Biochemist: How does a small helical protein grip a surface where hydrophobic side chains lie among lysines, arginines and aspartates? Covering the greasy parts means accommodating the charges beside them. The target is a ribosomal protein L7Ae family protein from Clostridia, and the design is a 72-residue minibinder.

Target sequence: MNEKILSFLGLARRAGRLSLGFDPAVDAMIHGRSRLLLLCNDLSERSRSKILKIVERTKTETISLNISMNEVGMAIGKTSGIISVDDEGFAKKLVMLCNDMTGGN

Starting binder: SVIKKAKIALTLLEIGEKNPDPDLFKLAQRNMKIVIKALKEGKVTPEVERIADEALEKYRKLKKIYEAMDNN

A model of the two together, with the target as the first chain:
Amino acid sequence: MNEKILSFLGLARRAGRLSLGFDPAVDAMIHGRSRLLLLCNDLSERSRSKILKIVERTKTETISLNISMNEVGMAIGKTSGIISVDDEGFAKKLVMLCNDMTGGN
Amino acid sequence: SVIKKAKIALTLLEIGEKNPDPDLFKLAQRNMKIVIKALKEGKVTPEVERIADEALEKYRKLKKIYEAMDNN
């Protein structure tokens, strides 16, 4: 269920391990801090196309969530369609949670 | 910091050489403005200066391409 992912994002946010939005995520990816990029299911095609060009260059692991920007906003206090997870431990747990929710791929 | 902005600008310009995007170019421009200001004020390391010079070269080339797109 998306609640586990959202709760863990809240924890990562309080730990200061998220970069939220396009510009902060680009900064994190280009400078090697990003360990996982999460994209909300209602991110515009334009914004998705732009961020994916940077993903291609930086090789950042990326997951498309079945979670809306509003759901993220409710969970972490800031509406964002692009979330960079800037910590390996938090990123690994989020990947595991996403795989469990989607059946592993 | 100025080094971070120079790296962002250069990376975005390199992406734009292969896969042009006006919004990414505008982001590169915003970062370049800060870098250029620092260069004019003499507040940069040699590494920043080298990165900025490379970014400026790519910026000049891409600017011509994007200006042609705007005129169409």

Structural biologist: All structures and binding outcomes here are computational predictions from a model of the interface, not measurements.

Biochemist: Each round mutates the parent sequence, the best design so far. What does K4->L do?

Structural biologist: K4, in the binder's first helix, rests against target H31, makes a backbone hydrogen bond to it, and sits near the like charge of target R33. The mutant is far less likely to bind, by the model. It has no reliable placement, which the contacts don't explain.

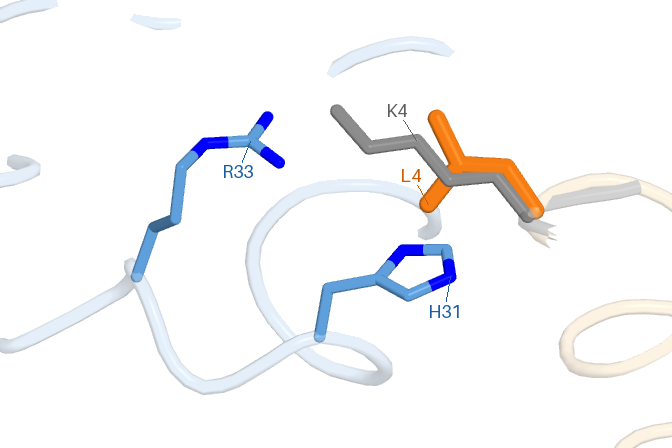
K4->L beside target H31 and R33, with the old side chain gray, the new one orange and target residues blue. Here and below, any dashes link polar atoms that lie close in one sampled model; only those that persist from model to model count as bonds in the text.

Biochemist: What about N19->E/L24->W?

Structural biologist: Loop residue N19 hydrogen-bonds to target K53, while L24, in helix 2, lies against target F22 and K53. Predicted binding becomes much less likely, and no convincing complex emerges. Tryptophan may be too bulky, but the glutamate could also be responsible.

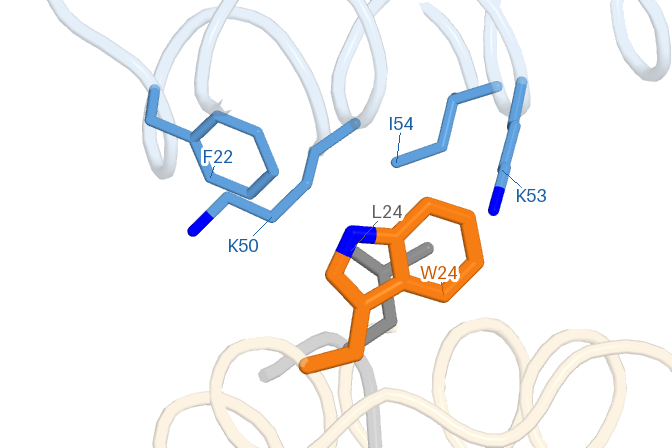
L24->W with target F22, K50, K53 and I54.

Biochemist: And E14->R/D21->N?

Structural biologist: E14, in helix 1, forms a salt bridge with target R57; D21, in the loop, bridges target R46 and K53 and touches K50. The model finds this variant far less likely to bind and cannot place it confidently. Reversing one charge and erasing another plausibly spoils the match to this basic surface.

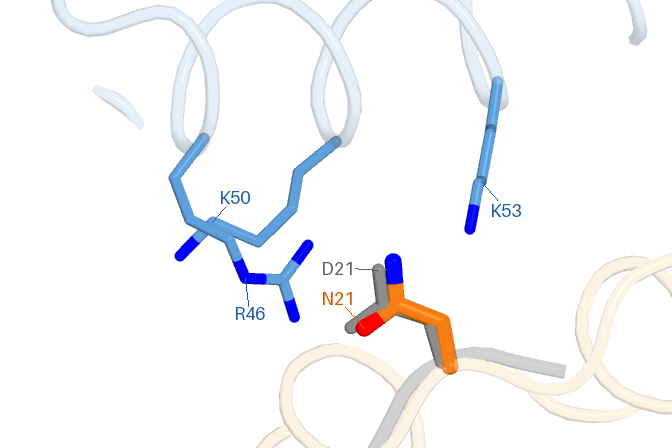
D21->N with target R46, K50 and K53.

Biochemist: How does P20->K/D23->K fare?

Structural biologist: Loop residue P20 grazes target K53, and binder D23, in helix 2, pairs with target R46 and K50. The modelled chance of binding drops sharply, leaving no settled pose. The added lysines may repel those positive residues.

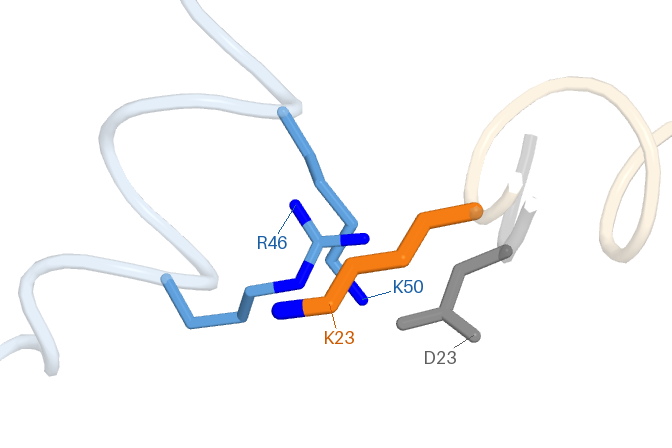
D23->K with target R46 and K50.

Biochemist: What if E14->R comes alone?

Structural biologist: Now only the salt-bridge partner of target R57 changes. Binding is far less likely by the model, with no dependable pose. This mutation suffices by itself, probably because it turns attraction into repulsion.

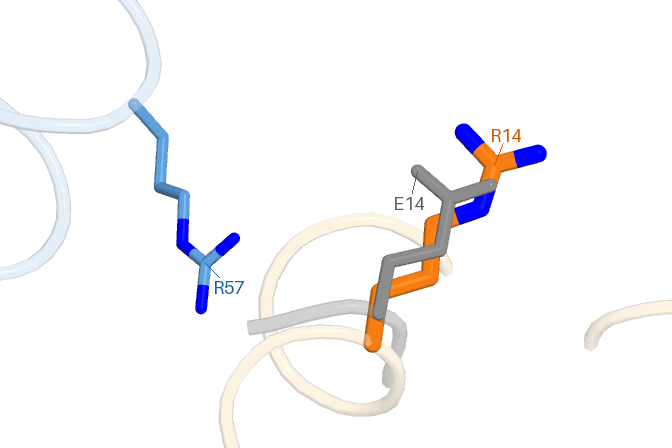
E14->R with target R57.

Biochemist: And E14->D/D21->S?

Structural biologist: The original acids pair with target R57, R46 and K53. This variant is predicted to be much less likely to bind, and its placement is uncertain. Aspartate may fall short of target R57, or the uncharged serine may be the problem.

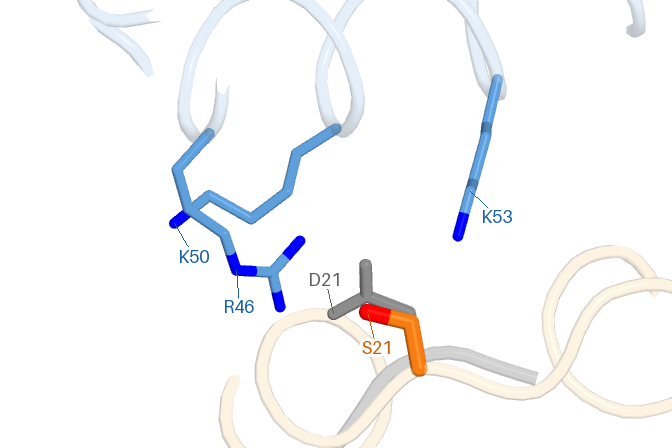
D21->S with target R46, K50 and K53.

Biochemist: What happens with D21->R/L24->W?

Structural biologist: D21 bridges target R46 and K53, and L24 meets target F22 and K53. The model makes binding far less likely and offers no trustworthy arrangement. Repulsion and crowding could each contribute.

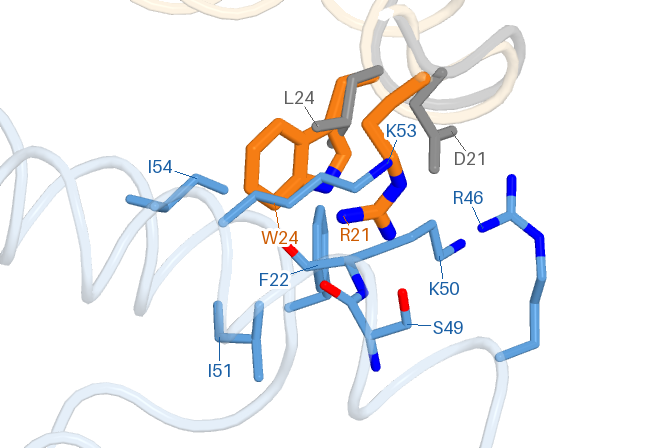
D21->R/L24->W with target F22, R46, K50, K53 and I54.

Biochemist: How about N19->D/L27->Y?

Structural biologist: N19 hydrogen-bonds to target K53; L27, in helix 2, only brushes target F22 and D23. The result is more likely to bind, by the model, and becomes the parent sequence. D19 forms a salt bridge with target K53, and Y27 lies against target F22, D23 and V26, although binder T11 loses contact with target R57. The charge pair, the broader ring or both may help.

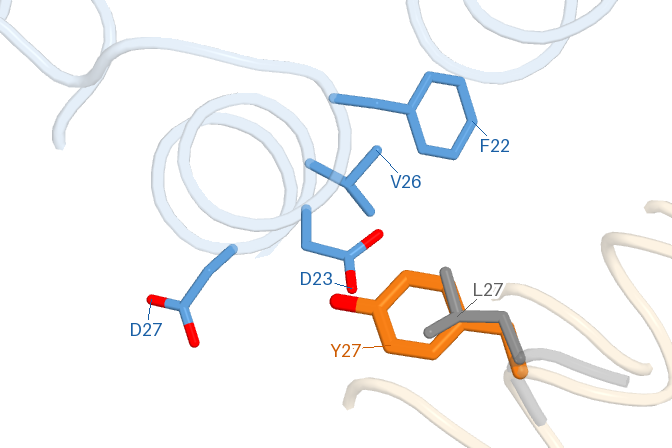
L27->Y with target F22, D23, V26 and D27.

Biochemist: What does D19->V/D23->E do?

Structural biologist: D19 pairs with target K53, and binder D23 with target R46 and K50. Binding is predicted to be less likely. E23 keeps both salt bridges, whereas V19 merely touches target K53, and binder L24 loses contact with target I54. The missing charge is a plausible cause, though it isn't isolated.

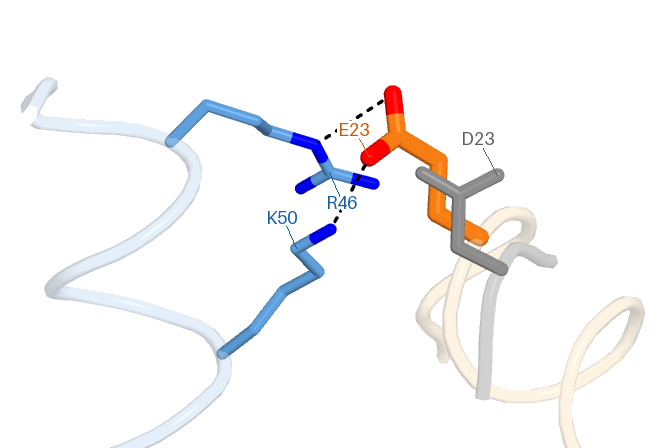
D23->E with target R46 and K50.

Biochemist: And D23->E/Y27->L?

Structural biologist: Binder D23 holds those same bridges, while Y27 covers target F22, D23 and V26. The model judges this mutant less likely to bind. The bridges survive, but leucine hardly reaches the patch, which suggests that the ring matters.

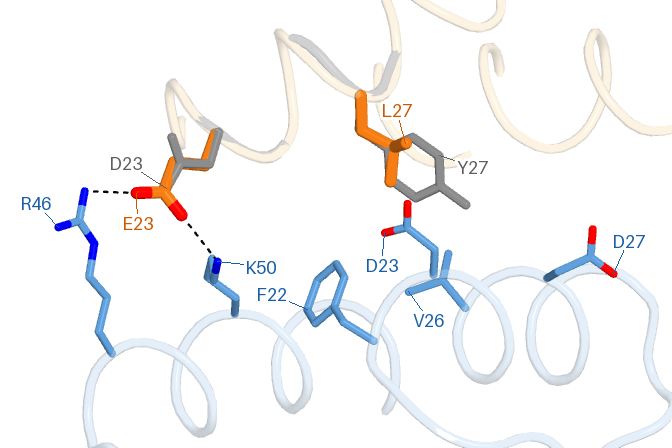
D23->E/Y27->L with target F22, D23, V26, R46 and K50.

Biochemist: What about D21->R/Y27->F?

Structural biologist: D21 sits among target R46, K50 and K53, and Y27 on the patch around target F22. Predicted binding becomes far less likely, without a credible pose. Phenylalanine keeps the ring, so charge reversal is the likelier culprit, though the hydroxyl may count too.

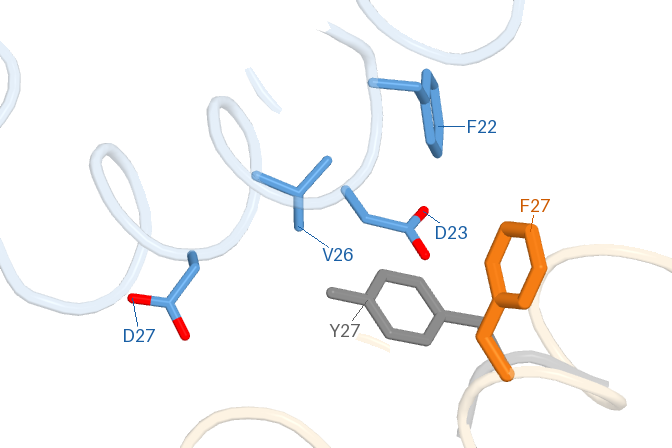
Y27->F with target F22, D23, V26 and D27.

Biochemist: How does K7->N fare?

Structural biologist: K7, in helix 1, skims target I30 and H31. The model rates the mutant more likely to bind, making it the parent sequence. N7 settles against target H31, while binder D21 loses contact with target K50. A shorter, neutral amide may fit better beside the histidine.

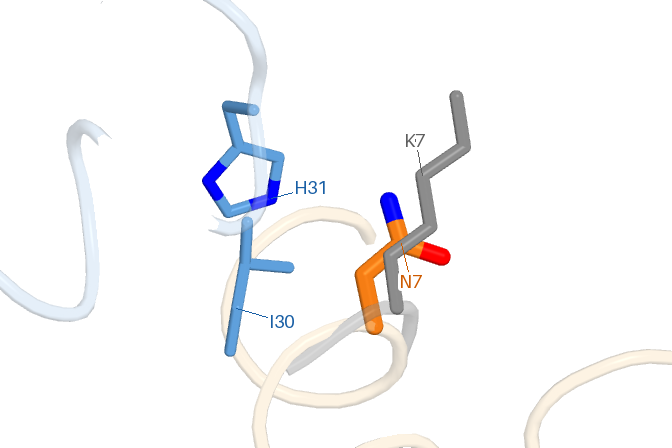
K7->N with target I30 and H31.

Biochemist: And P22->I/E49->R?

Structural biologist: Neither P22, at the start of helix 2, nor E49, in helix 3, touches the target consistently. Binding is more likely by the model, and both mutations join the parent sequence. I22 just grazes target R46 and binder R49 makes no lasting contact, so the contacts don't explain the gain.

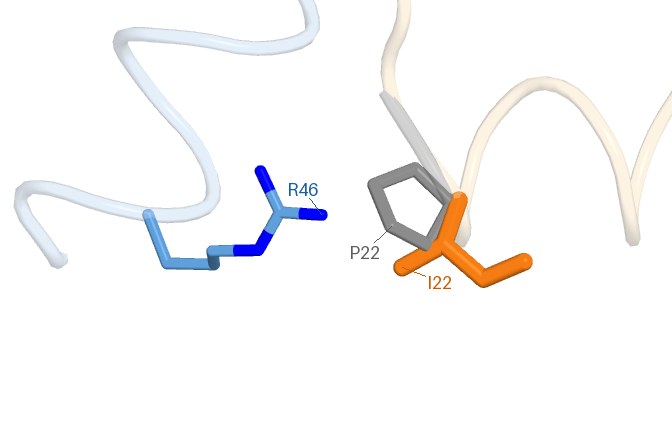
P22->I with target R46.

Biochemist: What does D21->L do?

Structural biologist: D21 pairs with target R46 and K53. With leucine there, the model finds binding far less likely and the pose unreliable. This single mutation suggests that a hydrocarbon cannot stand in for the acid between two positive charges.

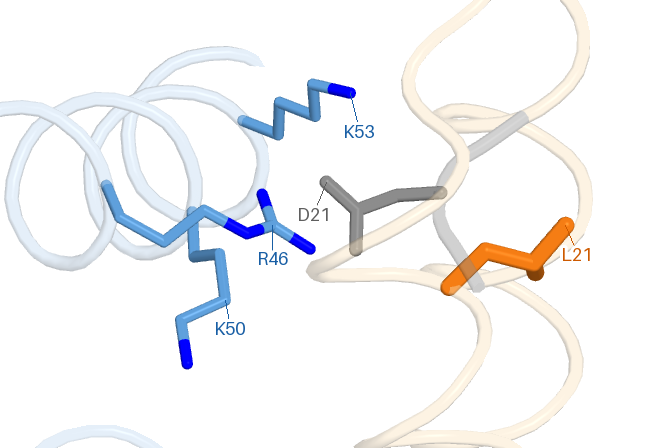
D21->L with target R46, K50 and K53.

Biochemist: And I15->V/D21->E?

Structural biologist: I15, in helix 1, nestles against target K53, I54 and R57, and D21 bridges target R46 and K53. The predicted likelihood of binding falls steeply. The binder shifts: V15 meets target I30, E21 scarcely reaches target K53, and binder K4 and N7 leave target H31. Both mutations preserve chemical character, so side-chain length probably matters at one or both positions.

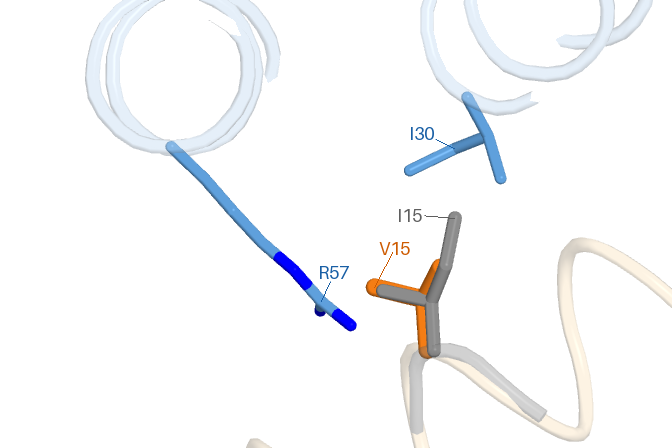
I15->V with target I30 and R57.

Biochemist: What happens with T11->W?

Structural biologist: T11, in helix 1, rests on target I30 and R57. The mutant is much less likely to bind, according to the model. W11 keeps both neighbors, but binder I8 loses target I30, binder L12 loses target I54, and binder D21 loses its bridge to target R46. The large ring may prop the surfaces apart.

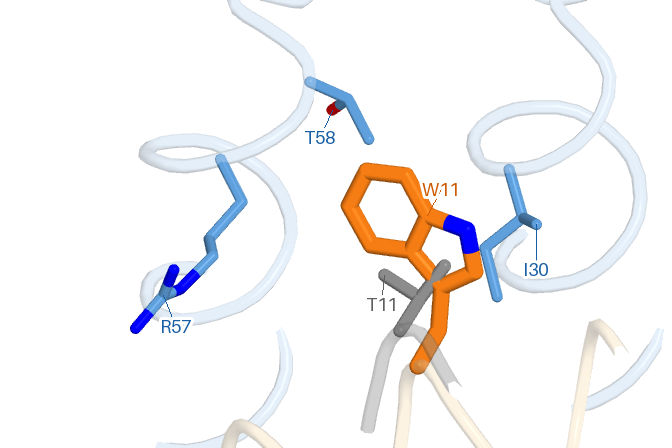
T11->W with target I30, R57 and T58.

Biochemist: How about L12->F/D23->N?

Structural biologist: L12, in helix 1, touches target I54, and binder D23 bridges target R46 and K50. Binding comes out far less likely in the prediction, with no clear placement. Extra bulk, lost charge or both could account for it.

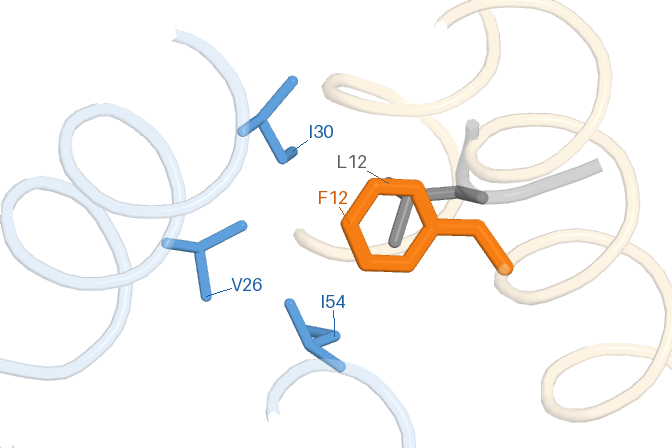
L12->F with target V26, I30 and I54.

Biochemist: And I22->L/Y27->L?

Structural biologist: I22 brushes target R46, and Y27 spans target F22, D23 and V26. By the model, this variant is less likely to bind. L22 has no consistent partner, L27 retains only target F22, and binder D21 loses its bridge to target R46. Reduced coverage without the ring may again contribute.

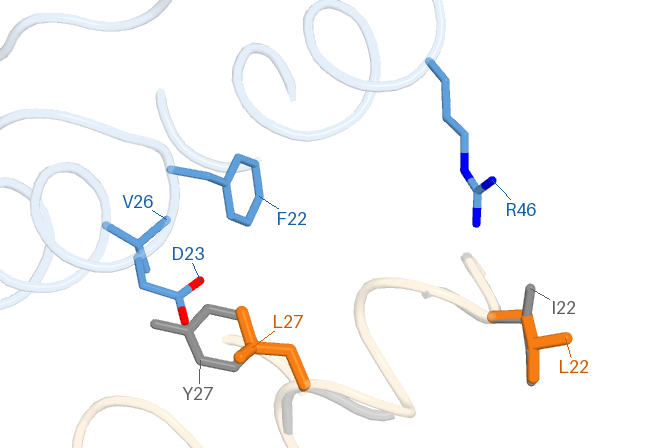
I22->L/Y27->L with target F22, D23, V26 and R46.

Biochemist: What does I15->D/Y27->L do?

Structural biologist: I15 contacts target K53, I54 and R57, and Y27 the patch around target F22. The model considers binding far less likely and settles on no pose. Other variants with Y27->L suffer less, which hints that a charge against target I54 is costly, even with basic residues nearby.

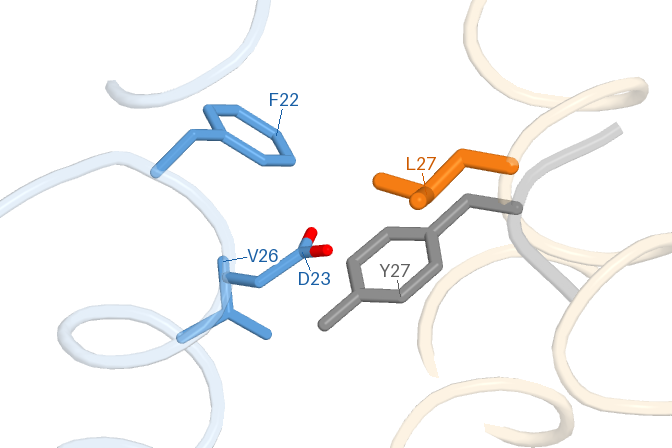
Y27->L with target F22, D23 and V26.

Biochemist: Which design is best overall?

Structural biologist: The one carrying K7->N/N19->D/P22->I/L27->Y/E49->R. By the model, it is far more likely to bind than the starting binder, and its interface is confidently predicted.

Final binder: SVIKKANIALTLLEIGEKDPDIDLFKYAQRNMKIVIKALKEGKVTPEVRRIADEALEKYRKLKKIYEAMDNN

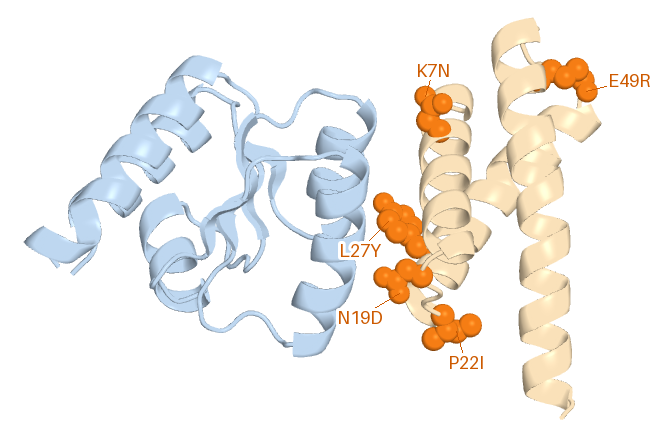
The final complex, with the target pale blue, the binder pale orange and side chains that differ from the start as orange spheres.

Biochemist: So what does this target want from a binder?

Structural biologist: The predictions favor acids facing its basic residues: binder E14 at target R57, and binder D19, D21 and D23 around target R46, K50 and K53. Single mutations support E14 and D21 most directly. Binder R30 supplies the opposite pairing, with target D23.

They also favor moderately sized side chains, binder I8, T11, L12, I15 and L24, over target I30, I54 and F22. A tyrosine at binder position 27 appears to extend that cover to target V26, while binder K4 and the small amide of N7 engage target H31, the latter through a hydrogen bond.

The predictions argue against a positive charge at binder position 14, and against leucine at 4 or 21 or tryptophan at 11. Less certainly, because those mutations come in pairs, they disfavor removing the acid at 19 or 23, enlarging 12 or 24, shortening or charging 15, and giving up the ring at 27.